# Editing a minibinder against nucleoside 2-deoxyribosyltransferase

The target is nucleoside 2-deoxyribosyltransferase from Pseudomonadota: MNQPPKLKIYLAGGFNSGWQMQARHELINFEIFDPSSHAIQDPKAYTEWDLNAIEQSDIVLANMEHTNPGGYSLALEVGFAKALSKRIILVDQVVDAQIKKYFEMVRQCSDVVVTNLPAALSLLNSY

The starting binder, our first reference: MSSEENSKKIFLLAAKIAAMLFYIQILKRMLEDLPLSEEEEEYMRERISDSSTFAGDYFDELVEVVRELN

Folding the sequences together gives this model.
Amino acid sequence: MNQPPKLKIYLAGGFNSGWQMQARHELINFEIFDPSSHAIQDPKAYTEWDLNAIEQSDIVLANMEHTNPGGYSLALEVGFAKALSKRIILVDQVVDAQIKKYFEMVRQCSDVVVTNLPAALSLLNSY
Amino acid sequence: MSSEENSKKIFLLAAKIAAMLFYIQILKRMLEDLPLSEEEEEYMRERISDSSTFAGDYFDELVEVVRELN
């Protein structure tokens, strides 16, 4: 093989802000698994898709946005990634002190914690 | 299936079960402690229910893999 295989990144987080589009635009040298891009409605089916994508990934980029209840499922994804020894980069944007307490285990599972998405993208592009 | 392939399959199933239980515990703590809206509570209860079912399914699959080794 004359080219190294691309590193694979799974995008964990809520879909409401569309942050996944910025990540895909800026992470051009990676293969991206973006769960916001599938239209799977069945909970079993999209859970299987997400877990399979994480299994195939090298890196999980987890984006915990300020107030994003749909992002609570990233705890499942980070826990699974940790069990599989994937590299986990967490963008921790949660400001509510009570919510922060319940996501402390997610922070502790993470290899790198930054406070904004551009910092995470810059780090990934330095790999 | 080789011994190494069986070991990887068992580990993957165990990891899926552990991840489901980890998530369920976080959701249960939030339901007990936070002033959640009715919509948020219903969402979390539905996630707990689905995740519990999935953990059970993975556990059944794990048992079948182990039984086939014996």

All structures and binding effects described here are computed, and none has been measured.

## 1. How does the binder fare with p.Leu12Gln + p.Asp57Thr?

This mutant is strongly disfavored by the calculation. In binder helix 1, Leu12 lies against target Glu55, Phe80 and Leu84, whereas polar Gln only grazes the first two. In helix 2, Thr57 gives up Asp57's salt bridge to target Lys44. Either loss could be responsible, and a new bridge from binder Lys16 to target Glu55 does not compensate.

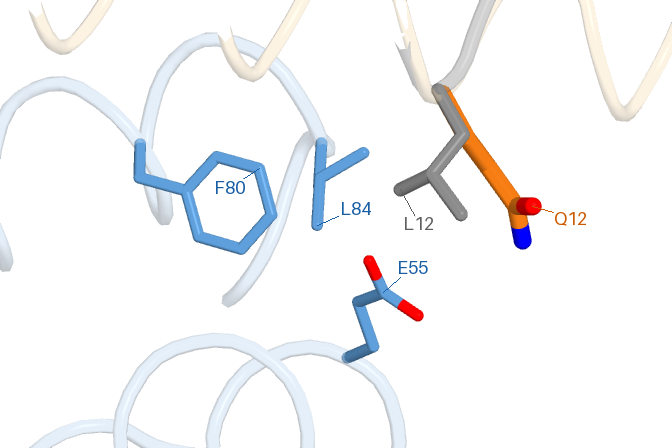
p.Leu12Gln beside target Glu55, Phe80 and Leu84, with the old side chain gray, the new one orange and target residues blue. Throughout, dashed lines are the polar contacts of just the one model drawn; the description keeps to bonds found in a majority of the models.

## 2. What comes of p.Leu12Lys + p.Tyr23Phe + p.Met30Ile?

The mutant is level by the score, so the reference stays. Lys12 trades hydrophobic contact with target Phe80 and Leu84 for a salt bridge to Glu55. Further along helix 1, Phe23 still meets target Ser73 and Leu76, and Ile30 still meets Tyr72, Tyr102 and Phe103. Both conservative edits seem tolerated.

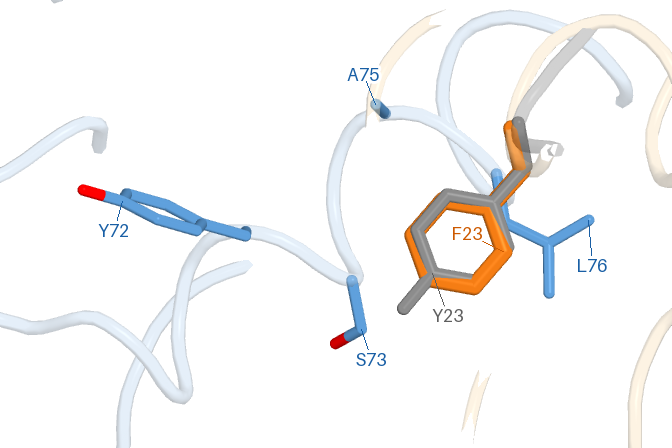
p.Tyr23Phe with target Tyr72, Ser73, Ala75 and Leu76.

## 3. What does p.Lys16Tyr + p.Arg29Ile do?

It makes a far poorer predicted binder. In the reference, Lys16 rests on target Leu51 and Phe80, and Arg29 on Tyr102. With both helix 1 charges removed, the binder cannot be placed reliably, so contacts cannot explain the drop.

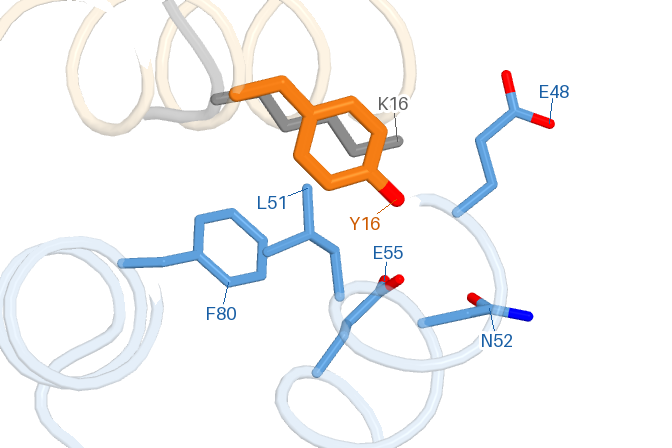
p.Lys16Tyr with target Glu48, Leu51, Asn52, Glu55 and Phe80.

## 4. Where does p.Leu12Lys + p.Arg29Glu + p.Leu62Ala lead?

The mutant is favored by the calculation and becomes the reference, with all three edits. Lys12 again bridges to target Glu55, while Glu29 stays against target Tyr102 despite the charge reversal. Position 62, in helix 2, has no lasting target contact before or after. Binder Ala19 also gains target Leu76. No single edit can take the credit.

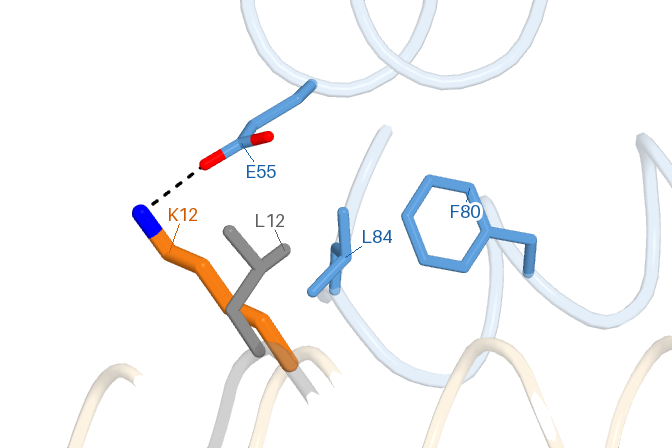
p.Leu12Lys with target Glu55, Phe80 and Leu84.

## 5. What happens with p.Ala15His?

The result is greatly inferior by the score. Ala15, in helix 1, touches target Phe80, and His also reaches Ala83 and Leu84. However, binder Ala19 loses target Leu76, and binder Phe22 loses target Val106. The bulkier ring probably displaces the helix, showing that extra contacts at one position can be costly elsewhere.

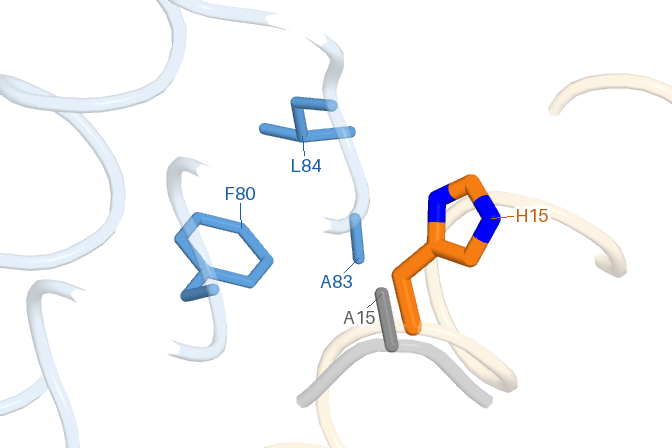
p.Ala15His with target Phe80, Ala83 and Leu84.

## 6. How is p.Lys16Val + p.Met30Phe judged?

The calculation heavily disfavors it. The edits replace Lys16, lying on target Leu51 and Phe80, and flexible Met30, nestled among target Tyr72, Tyr102 and Phe103. Val suits helices poorly and Phe is less adaptable than Met, but without a trustworthy placement the cause remains open.

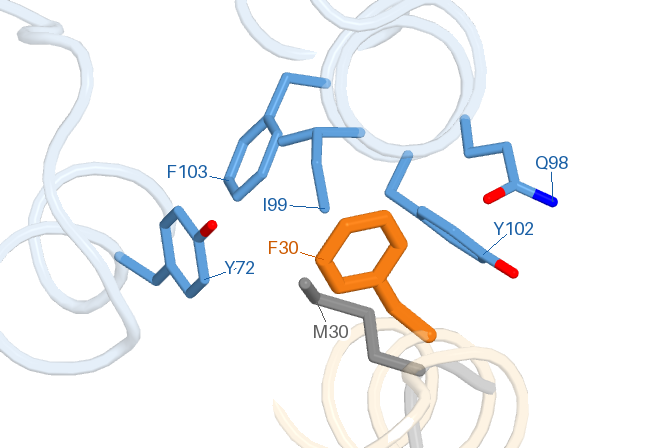
p.Met30Phe, laid onto the reference's pose, with target Tyr72, Tyr102 and Phe103.

## 7. What follows from p.Ala19Arg + p.Tyr43Phe?

This is a much poorer predicted binder. In the reference, Ala19 of helix 1 fits against target Leu76 and Phe80, while Tyr43 of helix 2 touches target Gly70. The mutant's position on the target is uncertain. A long, charged Arg on that hydrophobic patch is the likelier culprit, though it is not tested alone.

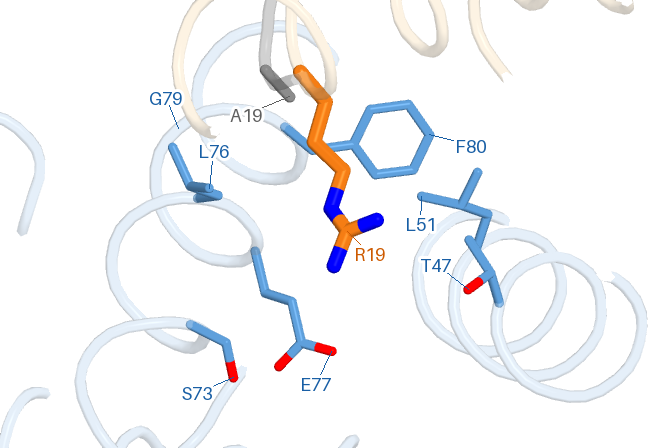
p.Ala19Arg with target Leu51, Leu76, Gly79 and Phe80.

## 8. What is the effect of p.Glu40Arg?

The calculation has no real preference, and the reference stays. Glu40, in helix 2, only brushes target Pro69. Arg settles against it, but binder Tyr58 loses target Leu51. Charge at position 40 appears to matter little.

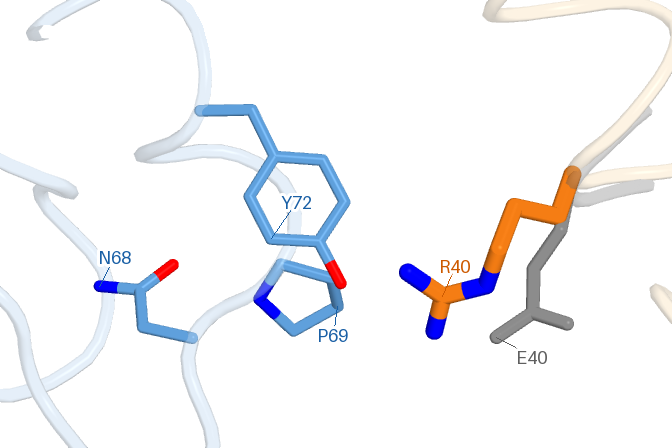
p.Glu40Arg with target Asn68, Pro69 and Tyr72.

## 9. How does p.Glu29Asp compare?

It is a better predicted binder and becomes the reference. Both acids lie against target Tyr102, so the contacts do not explain the gain. Since this edit comes alone, the credit belongs to Asp, whose shorter side chain may sit more comfortably beside the ring.

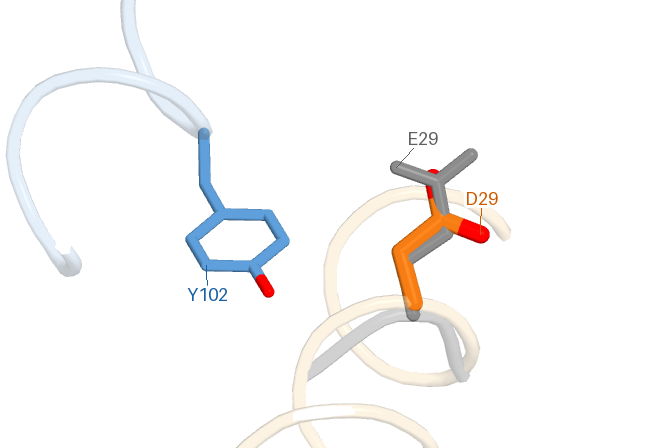
p.Glu29Asp with target Tyr102.

## 10. What does p.Phe22Pro bring?

The mutant is comparable by the score and is not kept. Phe22, in helix 1, covers target Ala75, Gly79, Met105 and Val106, while Pro retains only Met105. New contacts from binder Ala19 to target Gly79 and from binder Asp50 to target Pro43 may compensate. Proline usually strains helices, so this tolerance deserves caution.

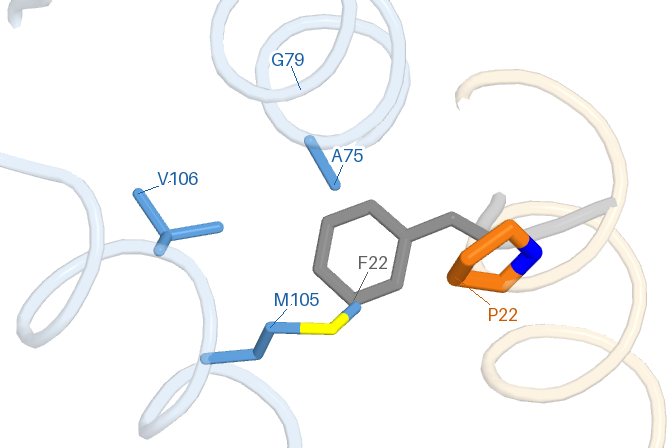
p.Phe22Pro with target Ala75, Gly79, Met105 and Val106.

## 11. How does p.Phe11Leu + p.Ala15Ser turn out?

It is far inferior by the score. In helix 1, Leu11 loses Phe11's contact with target Leu84, while Ser15 stays on target Phe80, bringing a polar hydroxyl to a hydrophobic surface. Farther away, binder Tyr23 loses target Tyr72, and binder Glu40 and Tyr43 lose target Pro69, suggesting a shifted fit.

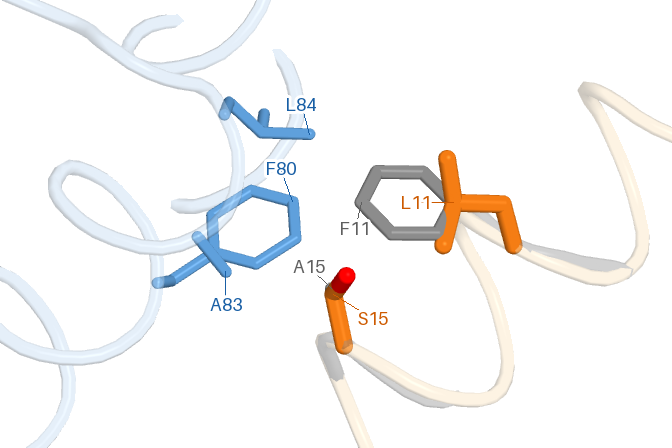
p.Phe11Leu + p.Ala15Ser with target Phe80, Ala83 and Leu84.

## 12. What about p.Lys8Leu?

It is an equivalent predicted binder, so the reference stands. Neither side chain at this early helix 1 position holds a contact with the target, which probably explains the indifference.

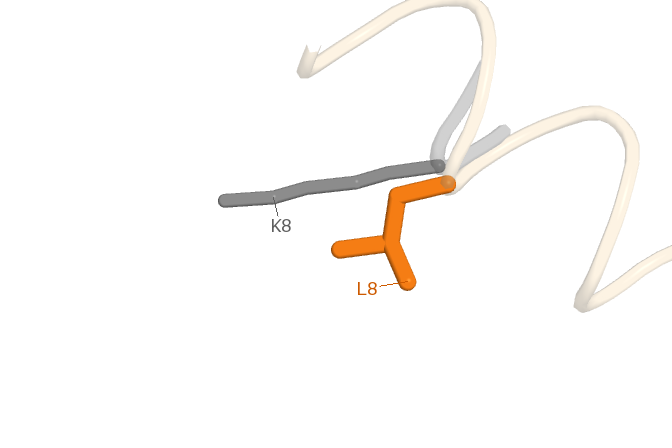
p.Lys8Leu, with no target residue near enough to draw.

## 13. What results from p.Phe11Leu + p.Phe22Tyr?

The calculation neither favors nor disfavors it, and the reference is unchanged. Leu11 again loses target Leu84. Tyr22 keeps target Ala75 and Met105 but drops Gly79 and Val106. Because Leu11 is tolerated here, Ser15 becomes the main suspect in mutant 11.

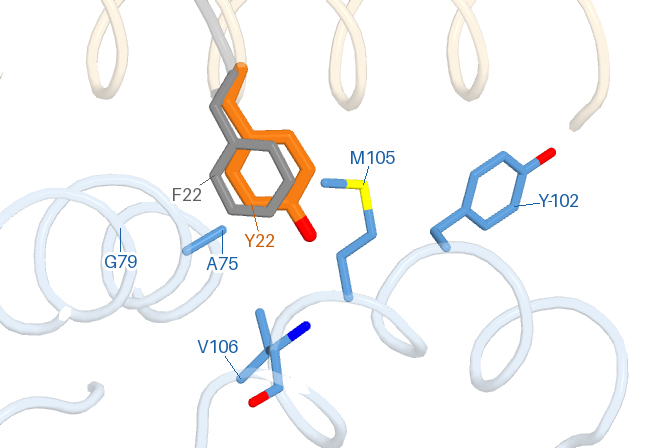
p.Phe22Tyr with target Ala75, Gly79, Met105 and Val106.

## 14. Where does p.Tyr23Arg + p.Leu34Ile stand?

The mutant is a far poorer predicted binder. Tyr23 spans target Tyr72, Ser73 and Leu76, but Arg keeps only Leu76. In the binder's loop, Ile34 retains target Tyr102 and adds Ile99. Binder Tyr43 and Met44 both lose target Pro69. With Phe23 tolerated in mutant 2, losing the aromatic ring is a plausible, though unisolated, cause.

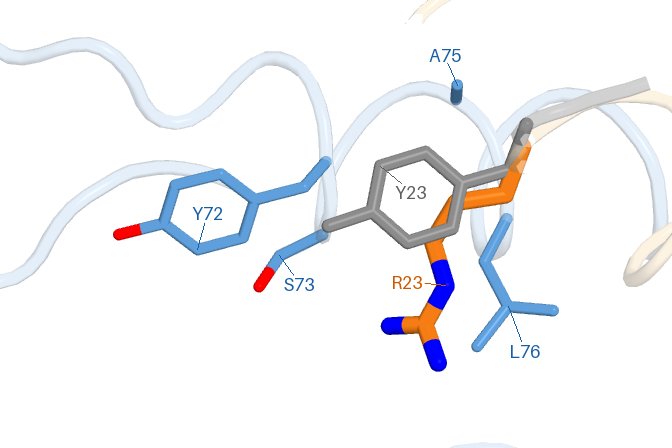
p.Tyr23Arg with target Tyr72, Ser73, Ala75 and Leu76.

## 15. What is the verdict on p.Lys12Arg + p.Lys16Ile + p.Asp33Leu?

It is strongly disfavored by the calculation. Arg12 keeps the bridge to target Glu55 and adds a hydrogen bond to Asn52. Ile16 still touches target Leu51 and Phe80, but binder Tyr58 shifts its packing from target Glu48 and Leu51 to Lys44. At the end of helix 1, Leu33 touches target Tyr102 but cannot make Asp33's hydrogen bond. That loss may matter, as may removing Lys16's charge near the target's glutamates.

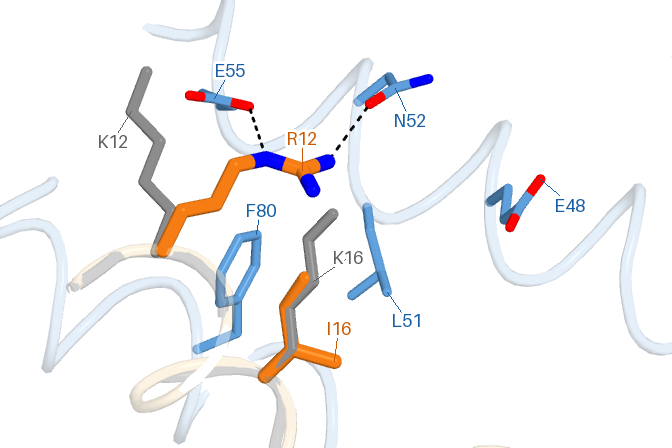
p.Lys12Arg + p.Lys16Ile with target Glu48, Leu51, Asn52, Glu55 and Phe80.

## 16. What changes with p.Lys12Leu + p.Ser51Asn?

The mutant is superior by the score and becomes the reference. Leu12 gives up the salt bridge and again lies across target Glu55, Phe80 and Leu84. In binder helix 2, Asn51 just reaches target Leu76, where Ser had no lasting contact. Restored hydrophobic packing may explain the gain, but the edits are not separated.

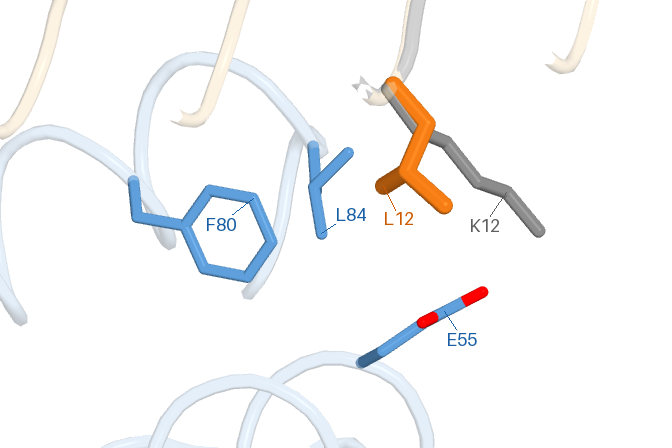
p.Lys12Leu with target Glu55, Phe80 and Leu84.

## What the predictions favor

Mutant 16 is the best design overall, a far better predicted binder than the start, with a confidently modelled interface. Its net edits are p.Arg29Asp + p.Ser51Asn + p.Leu62Ala.

Its sequence: MSSEENSKKIFLLAAKIAAMLFYIQILKDMLEDLPLSEEEEEYMRERISDNSTFAGDYFDEAVEVVRELN

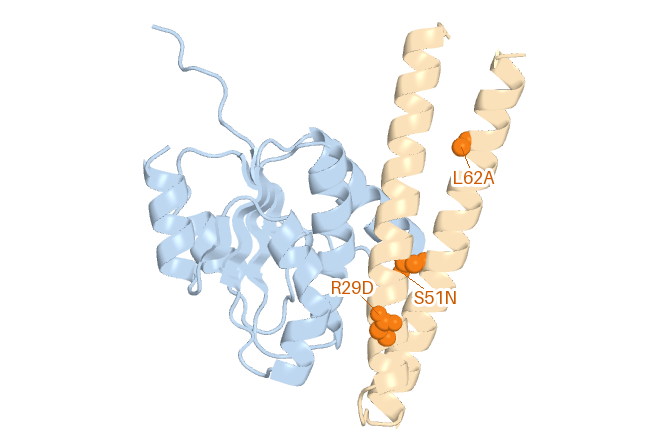
The final complex, with the target pale blue, the binder pale orange and side chains differing from the start as orange spheres.

The predictions favor a binder whose first helix covers the target's hydrophobic patch at Leu76, Phe80 and Leu84. This means Leu at binder position 12, with Lys a workable alternative, small Ala at 15 and 19, and an aromatic ring at 23. Against target Tyr72 and Tyr102, they favor Met or Ile at binder position 30, with Asp29 and hydrogen-bonding Asp33 beside Tyr102. In helix 2, Asp57 pairs with target Lys44, Tyr58 bonds to target Glu48, and Phe54 adds packing, though none is tested alone. Binder positions 8, 11, 22 and 40 appear forgiving.

The clearest thing to avoid is bulk at binder position 15. Evidence from combined edits also argues against Ser15, Arg at 19 or 23, and removing Asp33 or Asp57. Lys16 is best kept, since every mutant replacing it is a far poorer predicted binder, although each carries other edits too.